The target is a DUF6883 domain-containing protein from Cyanophyceae.

Target sequence: MKLPNFQNAFIDIQKLRDYSLNQNHSRGKHKARLFAAILDLQSADADILEEIIRNAINQEEAILGMQDQYGQRYTVDFEITRNQNTAPVRTTWIIRPDEDFPRLTSCFIVRKR

Starting minibinder: DEEFESKSSLDIGYAAQQMFEEYRNILANYIQEYAEASPSKRKKVIEMIEDLHRDFIEELRKLLSQ

Co-folded model of the target and the binder:
């Protein structure tokens, strides 16, 4: 199955820029370092990462995750290739009980098997 | 994952699971960097692993103080 209502997915681009790709963020710096070191994605590339994620959720299958009082969760894994480097990336999503669209909750590089 | 912090005791369990998953993946990447690093670069990678553990403990302390 694909991520439900992926066409209306919410991606907080400021969180991508200021957290996921920000090597100076106190909590996000380790994620950001891996994005920069492996895929050459920096804070200035947040718009590029958003577009990559939107294309991936359009093409890839979603894995159903835990459901609780906060909503239904999904995982979409895909590979990013930049400058001949390829890394697997995990995105996690939630659809809140009172909404019908997925919200990006995390984005990080995972280890290749 | 940071969107859903600090709502209830159930939030703490879920937040901890997300922290562990992210921590595990970052650590696995750093260990691979260590294994592939030259001897001169291995000290730097160890420092990054130490920093990761320190950050993880700090985040856990923040979660438990809510």
């Amino acid at each position: 199955m694909k991520l439900p209502n992926f066409q209306n997915a919410f991606i907080d681009i400021q969180k991508l820029r200021d957290y996921s790709l920000n090597q100076n963020h106190s909590r996000g710096k380790h994620k950001a370092r891996l994005f920069a070191a492996i895929l050459d994605l920096q804070s200035a590339d947040a718009d590029i990462l958003e577009e990559i994620i939107r294309n991936a959720i359009n093409q890839e299958e979603a894995i159903l995750g835990m459901q609780d009082q906060y909503g239904q969760r999904y995982t979409v894994d895909f590979e990013i290739t930049r400058n001949q480097n390829t890394a697997p990336v995990r995105t996690t999503w939630i659809i809140r009980p009172d909404e019908d669209f997925p919200r990006l909750t995390s984005c990080f590089i995972v280890r290749k098997r | 994952d940071e969107e859903f912090e600090s709502k209830s005791s159930l939030d703490i369990g879920y937040a901890a699971q997300q922290m562990f998953e992210e921590y595990r993946n970052i650590l696995a990447n750093y260990i691979q960097e260590y294994a592939e690093a030259s001897p001169s670069k291995r000290k730097k990678v160890i420092e990054m692993i130490e920093d990761l553990h320190r950050d993880f403990i700090e985040e856990l302390r923040k979660l438990l103080s809510q």

Every structure we will look at was computed, and every effect on binding was judged from those models rather than measured.

## Trial 1: positions 26 and 32

We began in the binder's first helix with Ile26 to Met and Gln32 to Val. Together they appeared highly beneficial to predicted binding, and this became the parent sequence.

Ile26 had rested against the target's His30 and Leu34. The longer, flexible Met kept His30 and reached Lys31 and Phe108 instead of Leu34. Gln32 had only grazed the target's Arg111, whereas Val packed against Arg111 and Arg113, whose stems offer nonpolar surface. The binder also shifted, bringing its Leu10 and Tyr14 onto the target's Tyr70 and loosening its N-terminal contacts, so we cannot credit any single change.

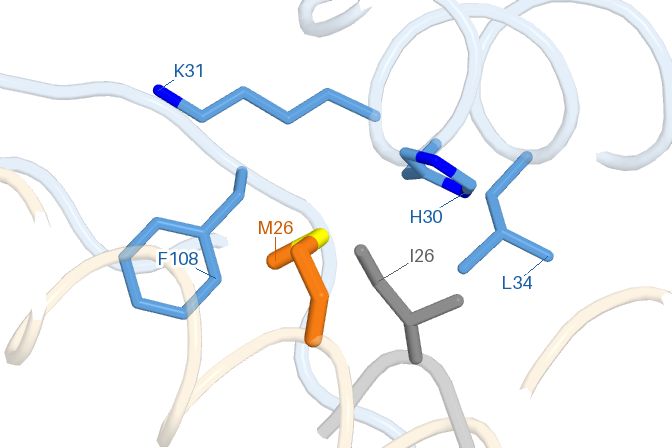
Ile26 to Met beside the target's His30, Lys31, Leu34 and Phe108, with the old side chain gray, the new one orange and target residues blue. Throughout, dashed lines are the polar contacts of just the one model drawn; the text goes by what most predictions agree on, which may be fewer bonds.

## Trial 2: positions 14 and 51

Next came Tyr14 to Phe in the first helix and Asp51 to Glu in the second. The model said they strengthened the interface, and both entered the parent sequence.

Phe14 kept the backbone hydrogen bond and packing with the target's Tyr70 and added Ile94, a nonpolar neighbor that plausibly suits a ring without a hydroxyl. Glu51 preserved the salt bridge to the target's Lys29 and the contact with His30, and now packed along that lysine too.

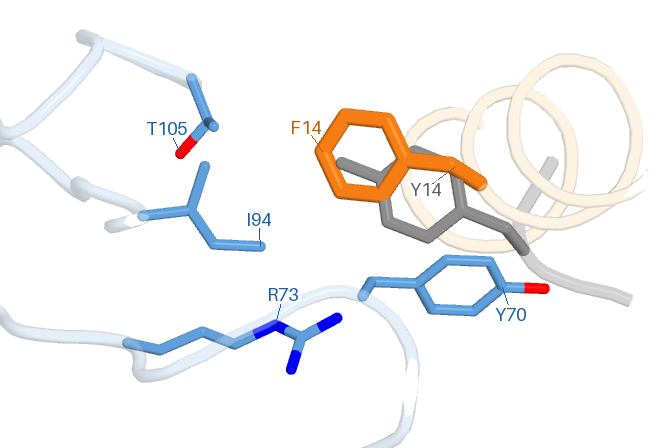
Tyr14 to Phe among the target's Tyr70, Arg73, Ile94 and Thr105.

## Trial 3: positions 36 and 59

The predicted effect of Glu36 to Leu with Glu59 to Arg was weaker binding, so the parent stayed.

Glu36, in the first helix, had formed a salt bridge with the target's Arg111, and Glu59, in the second, had lain against Arg27. Neither replacement found a steady partner, and the binder adopted a different pose. Removing two acids and adding a base probably suited this positive surface poorly.

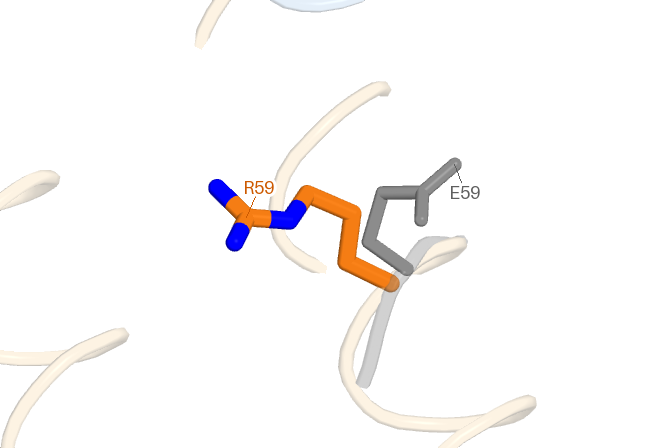
Glu59 to Arg, with the old binder laid onto the new pose and no target residue close enough to draw.

## Trial 4: positions 36 and 55

Glu36 to Asp with Asp55 to Tyr appeared detrimental to binding in the prediction, and we kept neither.

Asp36 retained the charge but lost the bridge to the target's Arg111, presumably for lack of reach. In the second helix, Asp55 had paired with the target's Lys29 and hydrogen-bonded to His30; Tyr traded both for packing on Ser26. The binder's Met26 and Tyr30 lost contacts too.

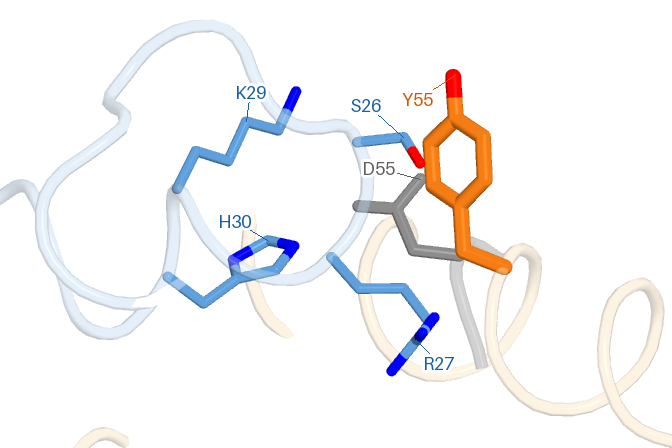
Asp55 to Tyr near the target's Ser26, Arg27, Lys29 and His30.

## Trial 5: positions 33 and 52

For Glu33 to Met with Leu52 to Ser, the model said the interface weakened greatly. The parent stood.

Glu33, on the first helix, had bridged two target arginines, Arg33 and Arg111, which uncharged Met cannot do. Leu52, on the second, had covered the target's His30, and Ser offers far less surface. The variant could not be placed reliably, so its contacts are unknown.

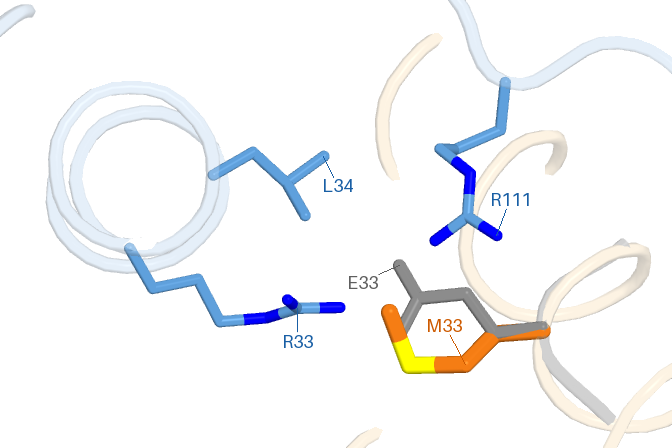
Glu33 to Met, laid onto the earlier pose, with the target's Arg33, Leu34 and Arg111.

## Trial 6: positions 55 and 59

The expected effect of Asp55 to Thr with Glu59 to Ile was much weaker binding, and both were discarded.

Both new side chains touched the target's Arg27, but Asp55's bonds to Lys29 and His30 were gone. The binder shifted, losing packing on the target's Tyr70 and Phe108. Neutral contact seemed a poor substitute for negative charge here.

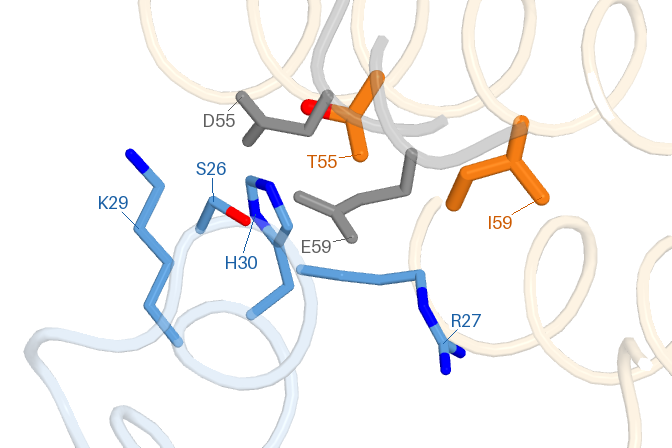
Asp55 to Thr and Glu59 to Ile beside the target's Ser26, Arg27, Lys29 and His30.

## Trial 7: positions 30 and 48

Tyr30 to Asp with Met48 to Tyr appeared strongly detrimental to modelled binding, leaving the parent in place.

The first helix's Tyr30 had both packed against and hydrogen-bonded to the target's His30 and Arg33. Asp offered only a salt bridge to Arg33. Tyr48, on the second helix, packed against that arginine, which Met had merely brushed. Apparently these new contacts could not replace the ring at 30.

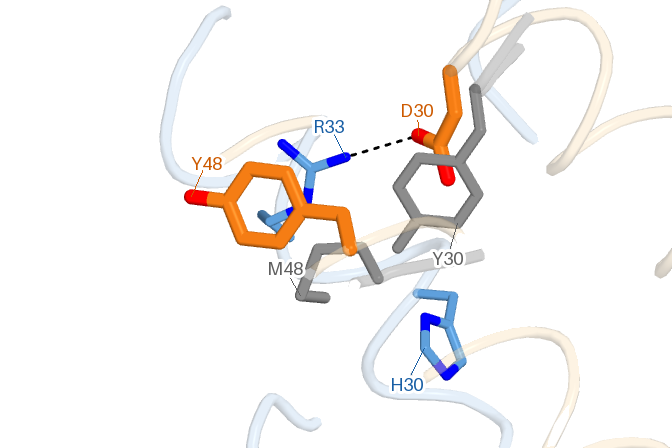
Tyr30 to Asp and Met48 to Tyr with the target's His30 and Arg33.

## Trial 8: positions 29 and 59

We then had Asn29 to Met with Glu59 to Leu. The model said the interface became far weaker, and we dropped them.

Asn29, in the first helix, had hydrogen-bonded to the target's backbone at Ile109 and Arg111. Met has no amide to do that, and Leu59 removed an acid beside the target's Arg27. Either loss could have mattered, and no dependable pose emerged.

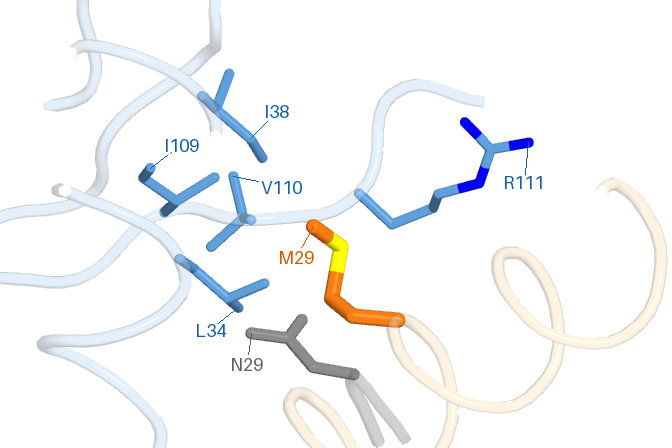
Asn29 to Met among the target's Leu34, Ile38, Ile109, Val110 and Arg111.

## Trial 9: positions 33 and 52

With Glu33 to Gln and Leu52 to Lys, the predicted effect was far weaker binding. Neither went forward.

Gln has nearly the shape of Glu but lacks the charge that paired with the target's Arg33 and Arg111. Lys52 would bring a positive charge toward the target's His30, in an already basic patch. The binder's placement was uncertain, so both explanations remain inferences.

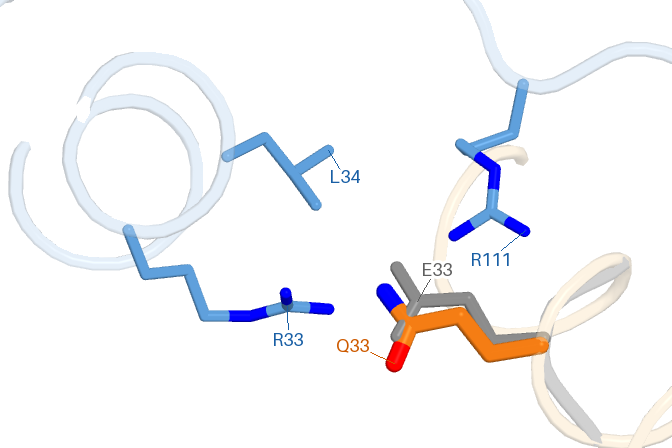
Glu33 to Gln, laid onto the earlier pose, with the target's Arg33, Leu34 and Arg111.

## Trial 10: positions 10 and 25

Leu10 to Ser with Asn25 to Phe, both in the first helix, appeared inconsequential for predicted binding. We retained the parent.

Ser10 largely gave up Leu's contact with the target's Tyr70. Phe25 touched the target's Phe108, as Asn had, and added Arg90. Both positions may be tolerant, or a loss and a gain may have cancelled.

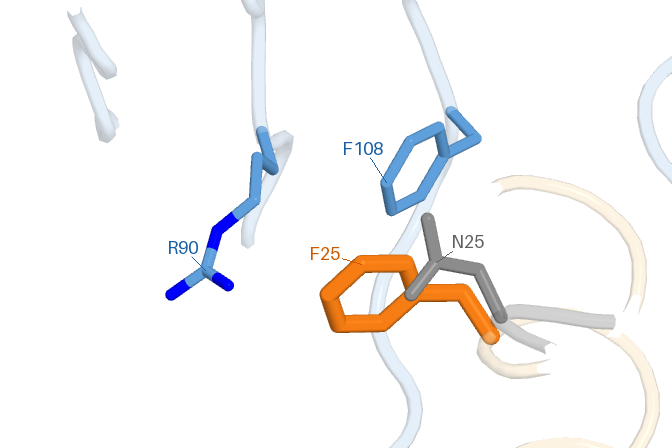
Asn25 to Phe beside the target's Arg90 and Phe108.

## Trial 11: positions 22 and 30

Given Glu22 to Lys and Tyr30 to Thr, the model said the interface weakened sharply, so the parent remained.

Glu22, in the first helix, had hydrogen-bonded to the target's Tyr19 and paired with Lys31, which a lysine would probably repel. Thr30 lacked the ring that had lain against the target's His30 and Arg33. The prediction settled on no trustworthy arrangement.

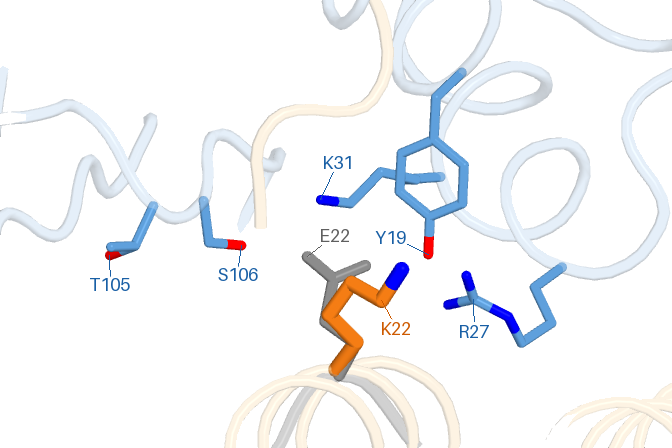
Glu22 to Lys, laid onto the earlier pose, with the target's Tyr19, Arg27, Lys31, Thr105 and Ser106.

## Trial 12: positions 52 and 59

The expected effect of Leu52 to Phe with Glu59 to Lys was a large loss of binding, and both were set aside.

Phe52 still met the target's His30, but Lys59 lost the contact with Arg27 and the binder sat differently. As with Arg at 59, charge repulsion is a plausible cause, though the bulkier Phe may have contributed.

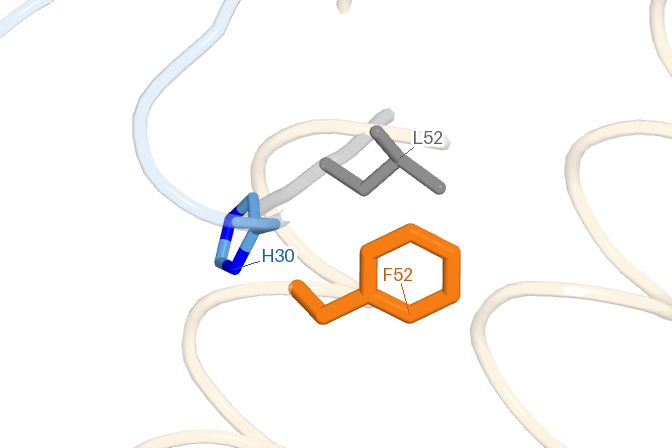
Leu52 to Phe next to the target's His30.

## Trial 13: positions 32 and 51

Val32 to Met with Glu51 to Lys appeared detrimental to computed binding, and the parent held.

Met32 kept Val's contacts with the target's Arg111 and Arg113 and added Lys112. Lys51 still packed against the target's Lys29 and His30, but a salt bridge had become two neighboring positive charges. That reversal seems the likelier cause.

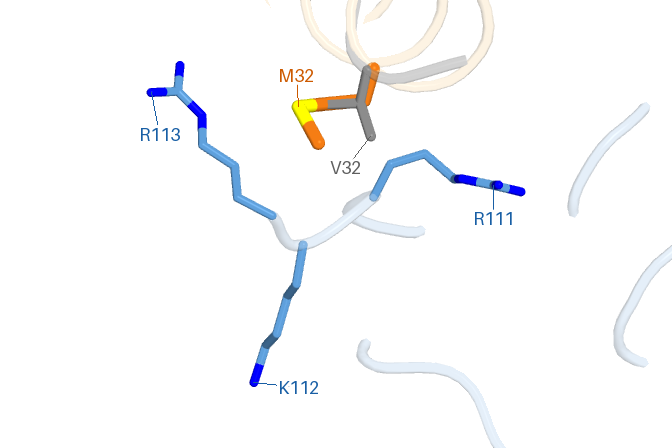
Val32 to Met against the target's Arg111, Lys112 and Arg113.

## Trial 14: positions 10 and 26

For Leu10 to Val with Met26 to Gln, the model said the interface stayed about as strong. We kept the parent.

Val10 hardly reached the target's Tyr70. Gln26, similar in length to Met, held the target's His30 and Lys31 but released Phe108. Neither lost contact seemed essential.

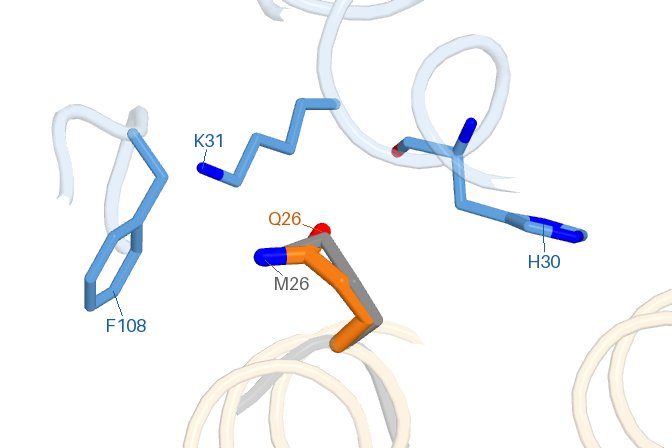
Met26 to Gln with the target's His30, Lys31 and Phe108.

## Trial 15: positions 10 and 36

The predicted effect of Leu10 to Phe with Glu36 to Asn was that binding got weaker, so neither was adopted.

Phe10 packed on the target's Tyr70, as Leu had. Asn36 lost the salt bridge to the target's Arg111 and only skimmed Lys112 and Arg113. Leu and Asp had lost that bridge too, which suggests position 36 needs both length and charge.

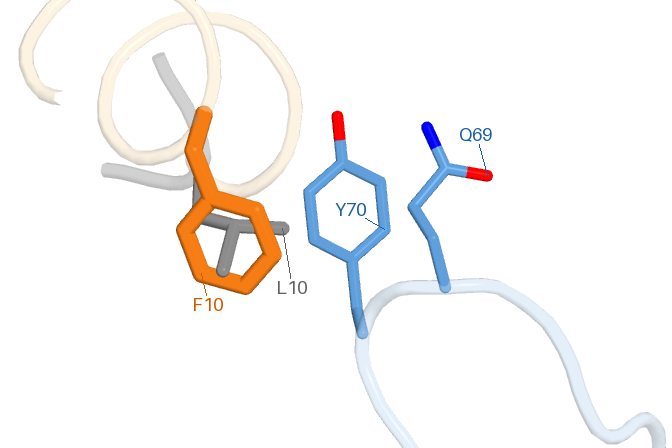
Leu10 to Phe near the target's Gln69 and Tyr70.

## Trial 16: positions 25 and 48

Asn25 to Ala with Met48 to Lys appeared to make little difference to predicted binding, and the parent was unchanged.

Even little Ala reached the target's Phe108, while Lys48, like Met, stayed at the fringe near His30. Elsewhere, the binder's Glu22 gained a salt bridge to the target's Arg27 and its Glu33 lost one to Arg33, perhaps an even exchange.

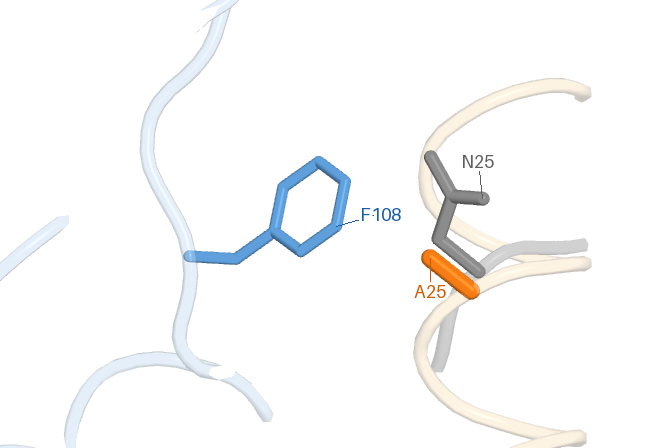
Asn25 to Ala beside the target's Phe108.

## Trial 17: positions 22 and 25

Here Glu22 to Asp accompanied Asn25 to Ala. The model said they strengthened the interface, and this became the parent sequence.

Asp22 kept the hydrogen bond to the target's Tyr19 and the salt bridge to Lys31, and added a hydrogen bond to Ser106. Ala25 again touched the target's Phe108. The previous trial hints that the shorter acid mattered more, although it was never tested alone.

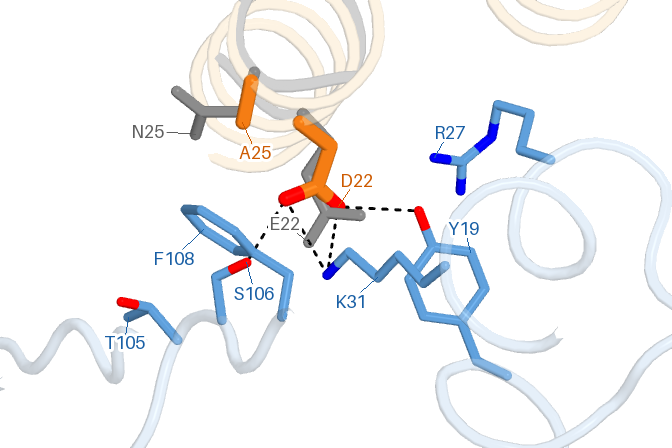
Glu22 to Asp and Asn25 to Ala among the target's Tyr19, Arg27, Lys31, Thr105, Ser106 and Phe108.

## Trial 18: positions 8 and 18

With Ser8 to Lys and Gln18 to Glu, both in the first helix, binding was expected to be neither stronger nor weaker. The parent stayed.

Position 8 had no lasting target contact either way. Glu18 exchanged Gln's packing on the target's Thr105 for a salt bridge to Lys15, so an added charge pair did not guarantee a predicted gain.

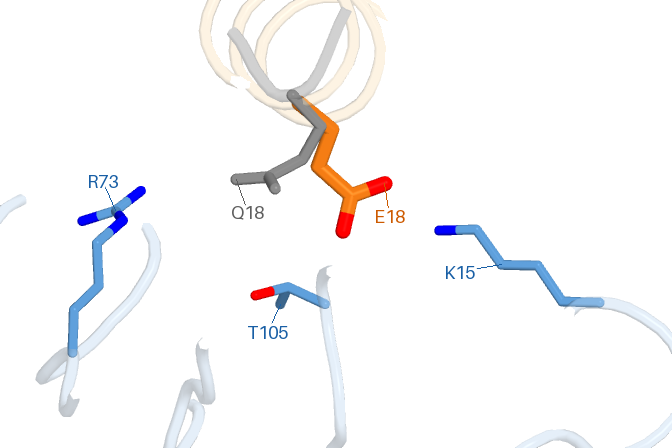
Gln18 to Glu near the target's Lys15, Arg73 and Thr105.

## What the predictions favor

The best design came from trial 17. It carried Phe14, Asp22, Ala25, Met26, Val32 and Glu51, and its confidently modelled interface was predicted to be far better than the starting one.

Final sequence: DEEFESKSSLDIGFAAQQMFEDYRAMLANYIVEYAEASPSKRKKVIEMIEELHRDFIEELRKLLSQ

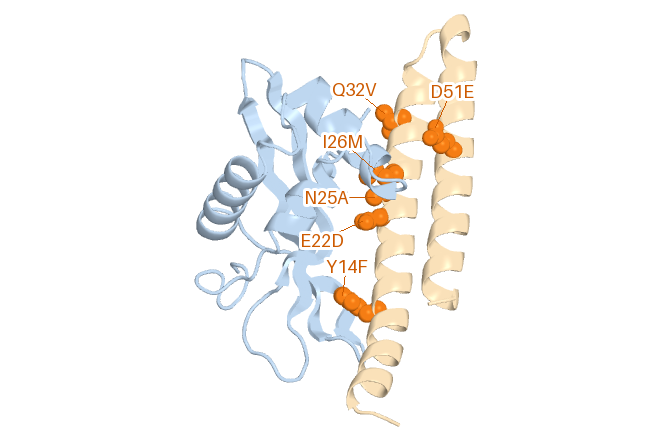
The whole final complex, with the target pale blue, the binder pale orange and side chains that differ from the start as orange spheres.

So what does this target want? Remembering that mutations came in pairs, the predictions favor well-placed acids: Asp22 for the target's Lys31, Glu33 between its Arg33 and Arg111, Glu36 reaching Arg111, Glu51 and Asp55 at Lys29, and Glu59 beside Arg27.

They also favor the binder's Tyr30, Leu52 and a long side chain at 26 around the target's His30, with Asn29 bonding to the target's backbone. Phe14 suits the target's Tyr70 and Ile94, and Val32 its arginine stems. Binder positions 8, 10, 18, 25 and 48 looked more forgiving.

Finally, the predictions argue against neutralizing or reversing those acids, shortening Glu36, replacing Leu52, or giving up the ring at 30 or the amide at 29.